# Side-chain swaps in a minibinder against Ata19

The target was the Ata19 protein from Actinomycetes, possibly a single domain of it.

Target sequence: MTATDDTRRDHVIELVKKALADRPHIADPDSLTADTPLGAAGVDSLDLIVIFSYFEKHWAIPFDDDVLDPGLFDTFGSLAATLLAQADAHGRELV

Starting binder: SMLAKKTKKEIEENMEIVRSLIKNGEGSEESIKEALKKQKKLDKKVKKVPKEDKEELKMMLIEAAMLIVKLRWQYNN

Predicted structure:
């Protein structure tokens, strides 16, 4: 059972919502789930920059651009999993 | 479409500028702000591109976004 991994991913999704709190064009946070496509929520490339900058500062890690397949940023769930993988690769157990 | 081709070229040009800044260590507050301004303009242009061309351009915008994040990290660290 990997319930703690699902819990960590869901927590990262909540942090993503916090990172986007000041972006008024983003869909209602209560309607967003792990399966929600980023594009359907109104997330554009500037919003991704905001999200990544938030986590770089929050976790104090650089993101490794050579592992970034744009297809990995399809949904909030896949974005959160990618962010966690970066945190884990840097030996960080951050929330 | 001509709009899609022009927009693709503009995204590629913005990425090349950012790549050069990263390679040469020439990031600055001004160059980062300029890259972000261009990125915002390009997001708007991609919304106007025909649907069949949007996905490729959106993926390119994500690539450009990651380069800008790398530039900013390098500049700040």

All structures and binding outcomes were computed predictions, not measurements.

## Trial 1: M59F

Under M59F, the predicted interface became neither stronger nor weaker than that of the baseline, the best design so far. In the binder's third helix, Met59 lay against target Pro70. Phenylalanine kept that contact and also reached target Gly71, without evident benefit, so methionine stayed.

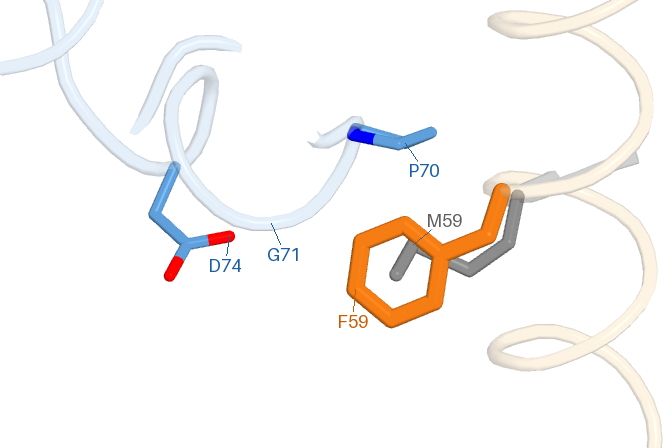
M59F near target Pro70, Gly71 and Asp74, with the old side chain gray, the new one orange and target residues blue. Here and below, any dashes link polar atoms that lie close in one sampled model; some don't hold up in repeat predictions, and the text doesn't count them.

## Trial 2: E26K, K40E and M59E

Following E26K, K40E and M59E, the modelled complex was about equally stable, and the baseline stood. Binder loop residue 26 made no lasting target contact in either form. Glu40, in the second helix, still touched target Leu46, and Glu59 still touched target Pro70. Both contacts apparently tolerated a change of charge.

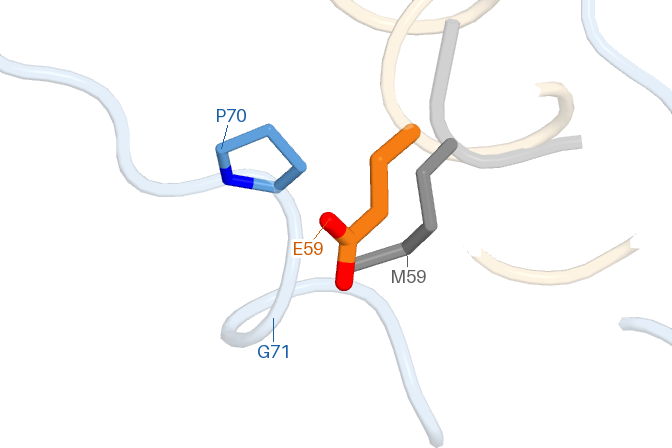
M59E beside target Pro70 and Gly71.

## Trial 3: I62F, E63D and M66F

Owing to I62F, E63D and M66F, the predicted complex weakened, and these third-helix swaps were dropped. Binder Ile62 had nestled against target Leu48, Pro70 and Phe73; phenylalanine exchanged the Phe73 contact for Asp44 and Ser45. Binder Phe66 kept methionine's partners, target Phe52 and Leu68, and added Pro70 and Phe73. Binder residue 63 only grazed Pro70 either way. The rigid rings may have fitted less well despite their wider reach.

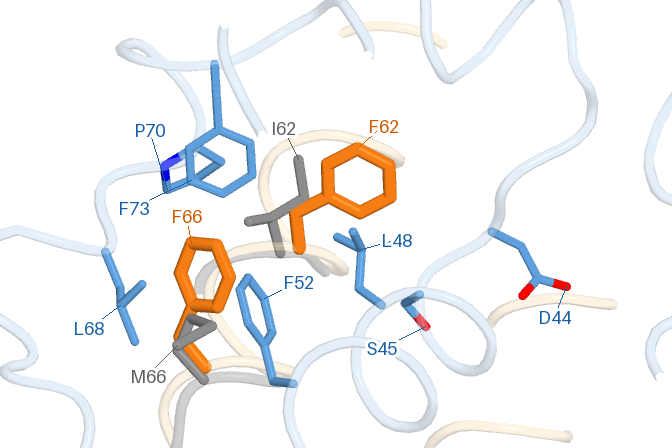
M66F and I62F among target Leu48, Phe52, Leu68, Pro70 and Phe73.

## Trial 4: K6E and E63R

The binder carrying K6E and E63R outperformed the baseline in predicted binding and replaced it. Binder residue 6, in the first helix, had no persistent target contact before or after. Where binder Glu63 had skimmed target Pro70, arginine settled against it. Its long chain, or its positive charge near an acidic target, may have helped, but the swaps were not separated.

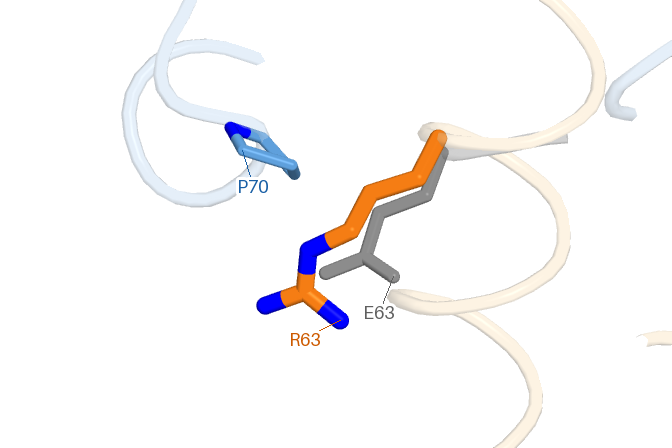
E63R beside target Pro70.

## Trial 5: L61A, A65L and K70R

Against the baseline, L61A, A65L and K70R lost heavily on predicted binding and were discarded. The variant could not be placed reliably on the target. In the baseline's third helix, Leu61 brushed target Ser45, Ala65 sat against target Ser45 and Ile49, and Lys70 formed a salt bridge with target Asp65. Crowding where the small alanine had been was one plausible cause.

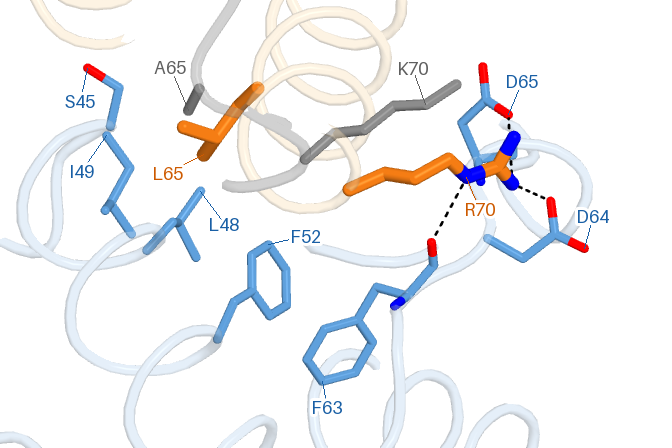
A65L and K70R with target residues including Ser45, Ile49 and Asp65.

## Trial 6: L36I, I62F and R72H

Under L36I, I62F and R72H, the predicted interface became weaker, and none was kept. In the binder's second helix, Leu36 had pressed on target Ile49, whereas isoleucine only skimmed Ile49 and Leu46. Binder Phe62 again lost target Phe73 and picked up Ser45, while binder residue 72 remained peripheral. Looser hydrophobic packing at 36 or 62 could have explained the decline.

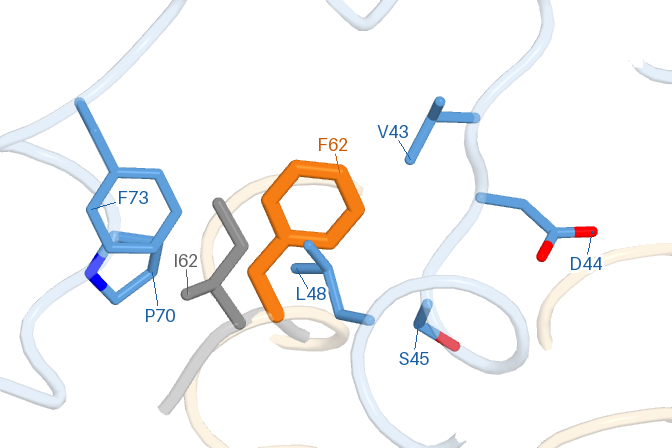
I62F with target Ser45, Leu48, Pro70 and Phe73.

## Trial 7: R63Y, A65Q and K70I

Following R63Y, A65Q and K70I, the modelled complex was far less stable, and the baseline remained. No dependable binding geometry emerged. Isoleucine could not reproduce binder Lys70's salt bridge to target Asp65, glutamine needed more room than binder Ala65 beside target Ile49, and tyrosine replaced the arginine resting on target Pro70. Any of these could have contributed.

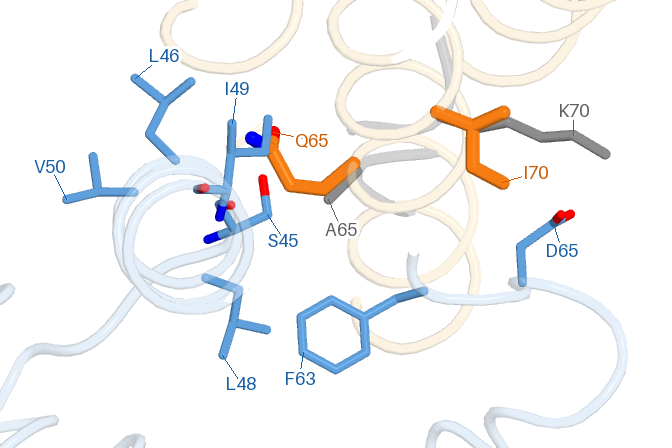
A65Q and K70I laid onto the earlier design's pose, near target Ser45, Ile49 and Asp65.

## Trial 8: I62F and V69S

Owing to I62F and V69S, the predicted complex weakened sharply, and both were rejected. Binder Phe62 once more missed target Phe73. Binder Val69, in the third helix, had covered target Ile49 and Phe52; serine lost Ile49 but hydrogen-bonded to target Glu56. Since the earlier Phe62 variants fell less far, that bond was probably poor compensation for lost nonpolar contact.

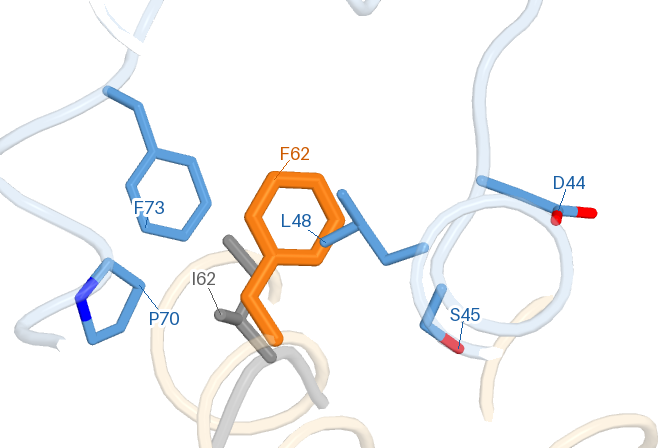
I62F near target Asp44, Ser45, Leu48, Pro70 and Phe73.

## Trial 9: K40R and R63N

The binder carrying K40R and R63N roughly matched the baseline in predicted binding and did not displace it. Binder Arg40 leaned on target Leu46 as lysine had. Binder Asn63 scarcely reached target Pro70, suggesting that arginine's closer contact there was dispensable.

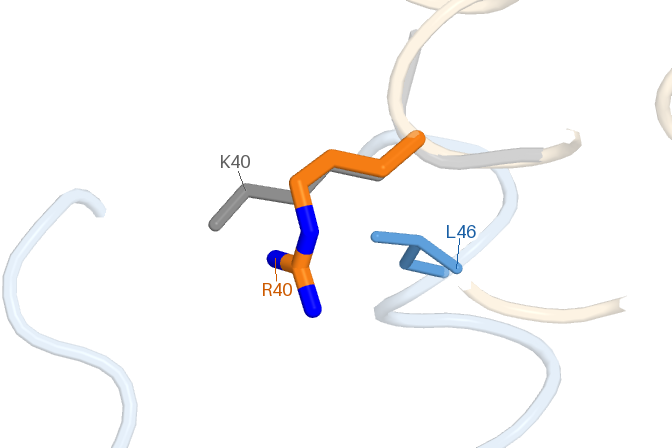
K40R beside target Leu46.

## Trial 10: L36F, I62L and R72I

Against the baseline, L36F, I62L and R72I likely tied on predicted binding and were not retained. Binder Phe36 kept target Ile49 and added Leu46, while binder Ile72, like arginine, only brushed target Ile49 and Ser53. Binder Leu62 traded target Phe73 for Ser45, so losing Phe73 did not necessarily weaken a design.

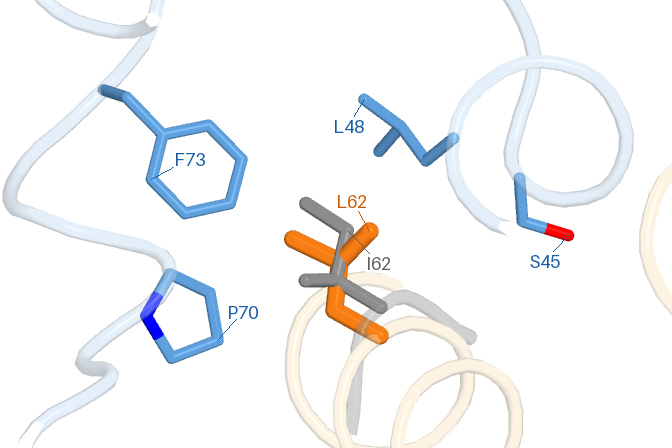
I62L with target Ser45, Leu48, Pro70 and Phe73.

## Trial 11: L36M and A65L

Under L36M and A65L, the predicted interface became much weaker, and the baseline stayed. Both binder positions had touched target Ile49, and the variant had no trustworthy placement. Every design that enlarged Ala65 had fared this way, pointing to a tight space against target Ser45 and Ile49, although that position was never changed alone.

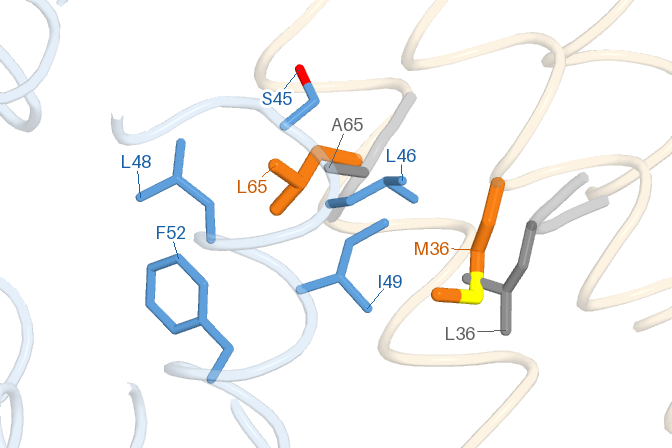
A65L and L36M around target Ser45, Leu46 and Ile49.

## Trial 12: I62W and V69R

Following I62W and V69R, the modelled complex was about as stable as before, and neither was adopted. Binder Trp62 kept isoleucine's partners and added target Leu38 and Ser45, so bulk alone seemed not to explain the Phe62 results. Binder Arg69 gave up target Ile49 but retained Phe52 and formed salt bridges with target Glu56 and Asp65. These gains may have offset lost packing, including binder Leu36 on target Ile49 and binder Met66 on target Leu68.

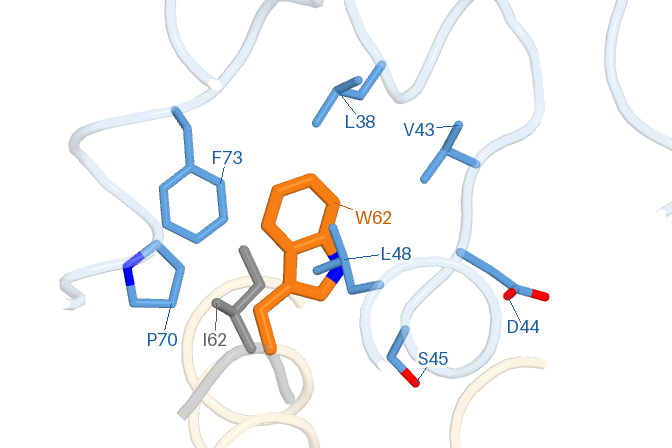
I62W among target Leu38, Ser45, Leu48, Pro70 and Phe73.

## Trial 13: M66K

Owing to M66K alone, the predicted complex weakened greatly, and methionine was kept. Binder Met66 had rested on target Phe52 and Leu68. Lysine preserved those contacts and hydrogen-bonded to the backbone of target Asp65 and Leu68. The cost of stripping water from a charged group in this greasy patch probably outweighed the new bonds.

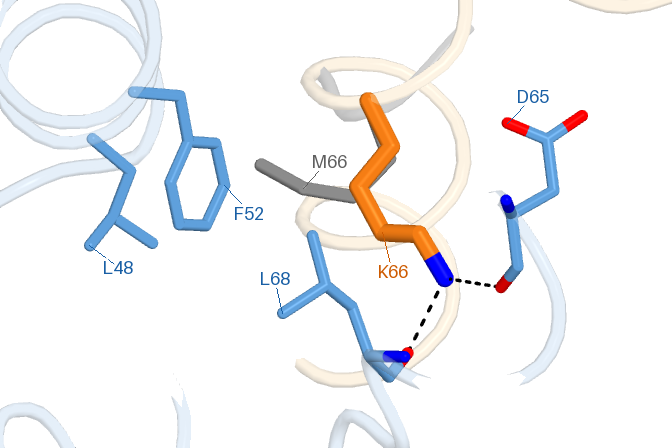
M66K with target Leu48, Phe52, Asp65 and Leu68.

## Trial 14: D43E, R72I and N76L

The binder carrying D43E, R72I and N76L surpassed the baseline in predicted binding and took its place. In the binder's second helix, Glu43 kept aspartate's hydrogen bonds to target Ser45 and its backbone but no longer packed against that residue. It remained near the like-charged target Asp44.

Binder Ile72 stayed marginal and Leu76 made no regular contact, while binder Trp73 gained target Ala60. Both R72I and that gain had appeared in the trial 10 tie, so the contacts did not single out a cause.

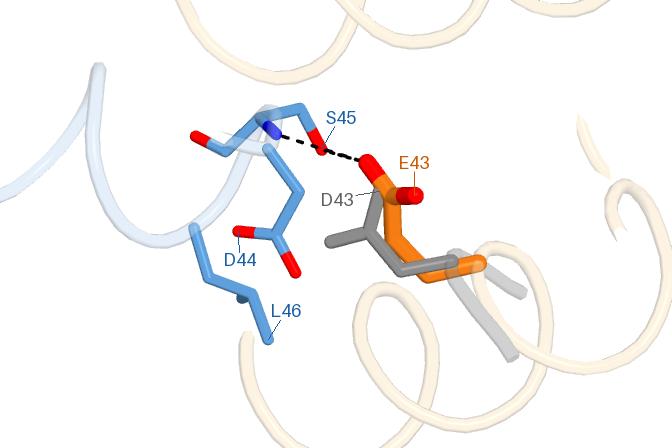
D43E beside target Asp44, Ser45 and Leu46.

## Trial 15: N77Q

Against the baseline, N77Q likely won on predicted binding and was carried forward. Neither asparagine nor glutamine at the binder's C-terminus held a contact with the target, leaving the improvement unexplained.

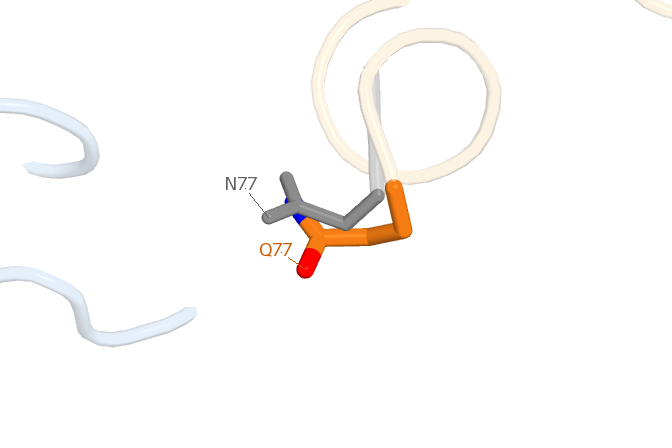
N77Q, with no target residue close enough to be drawn.

## Trial 16: M59Y

Under M59Y, the predicted interface became neither stronger nor weaker, and methionine stayed. Binder Tyr59 kept the contact with target Pro70 and added a hydrogen bond to target Asp69. That bond may have offered little over bonding to water.

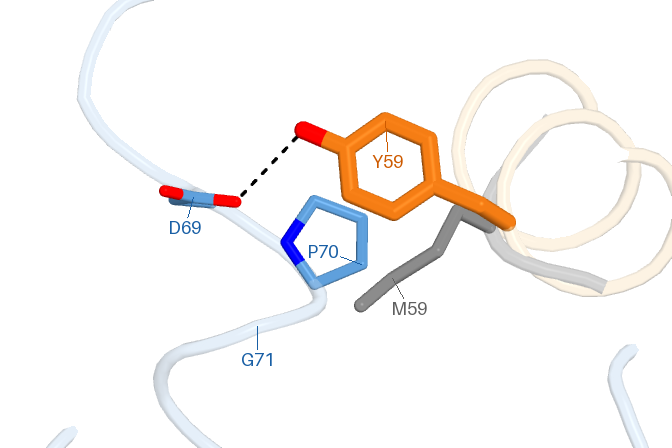
M59Y near target Asp69, Pro70 and Gly71.

## The final design

The best design came from trial 15 and carried K6E, D43E, E63R, R72I, N76L and N77Q. It was predicted to bind far better than the start, with a confidently modelled interface.

Final binder: SMLAKETKKEIEENMEIVRSLIKNGEGSEESIKEALKKQKKLEKKVKKVPKEDKEELKMMLIRAAMLIVKLIWQYLQ

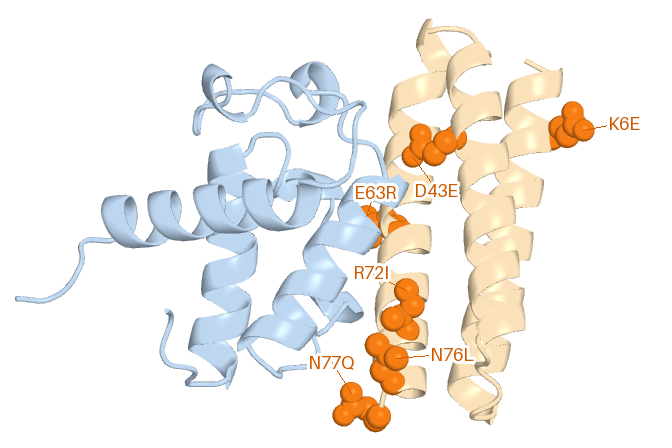
The final complex, with the target pale blue, the binder pale orange and side chains changed from the start as orange spheres.

## What Ata19 wants from a binder

The predictions favored a hydrophobic core supplied mainly by the binder's third helix: Ile62 on target Leu48, Pro70 and Phe73; Met66 on Phe52 and Leu68; and a small Ala65, with Leu36, Ile68 and Val69, around target Ile49. Leucine or tryptophan at 62, phenylalanine at 36 and arginine at 69 were tolerated in combination with other swaps.

Around this core, the favored design used Gln39 and Glu43 to hydrogen-bond to target Ser45, Lys70 to pair with target Asp65, and Trp73 to cover target Glu56, Ala60, Ile61 and Pro62. Binder positions 40, 59 and 63 accepted varied chemistry.

The predictions most directly disfavored lysine at binder position 66. Larger residues at 65, phenylalanine at 62 and serine at 69 also appeared only in weaker designs, though always alongside other swaps. Added hydrogen bonds did not reliably improve predicted binding, least of all where they put polar groups into the hydrophobic core.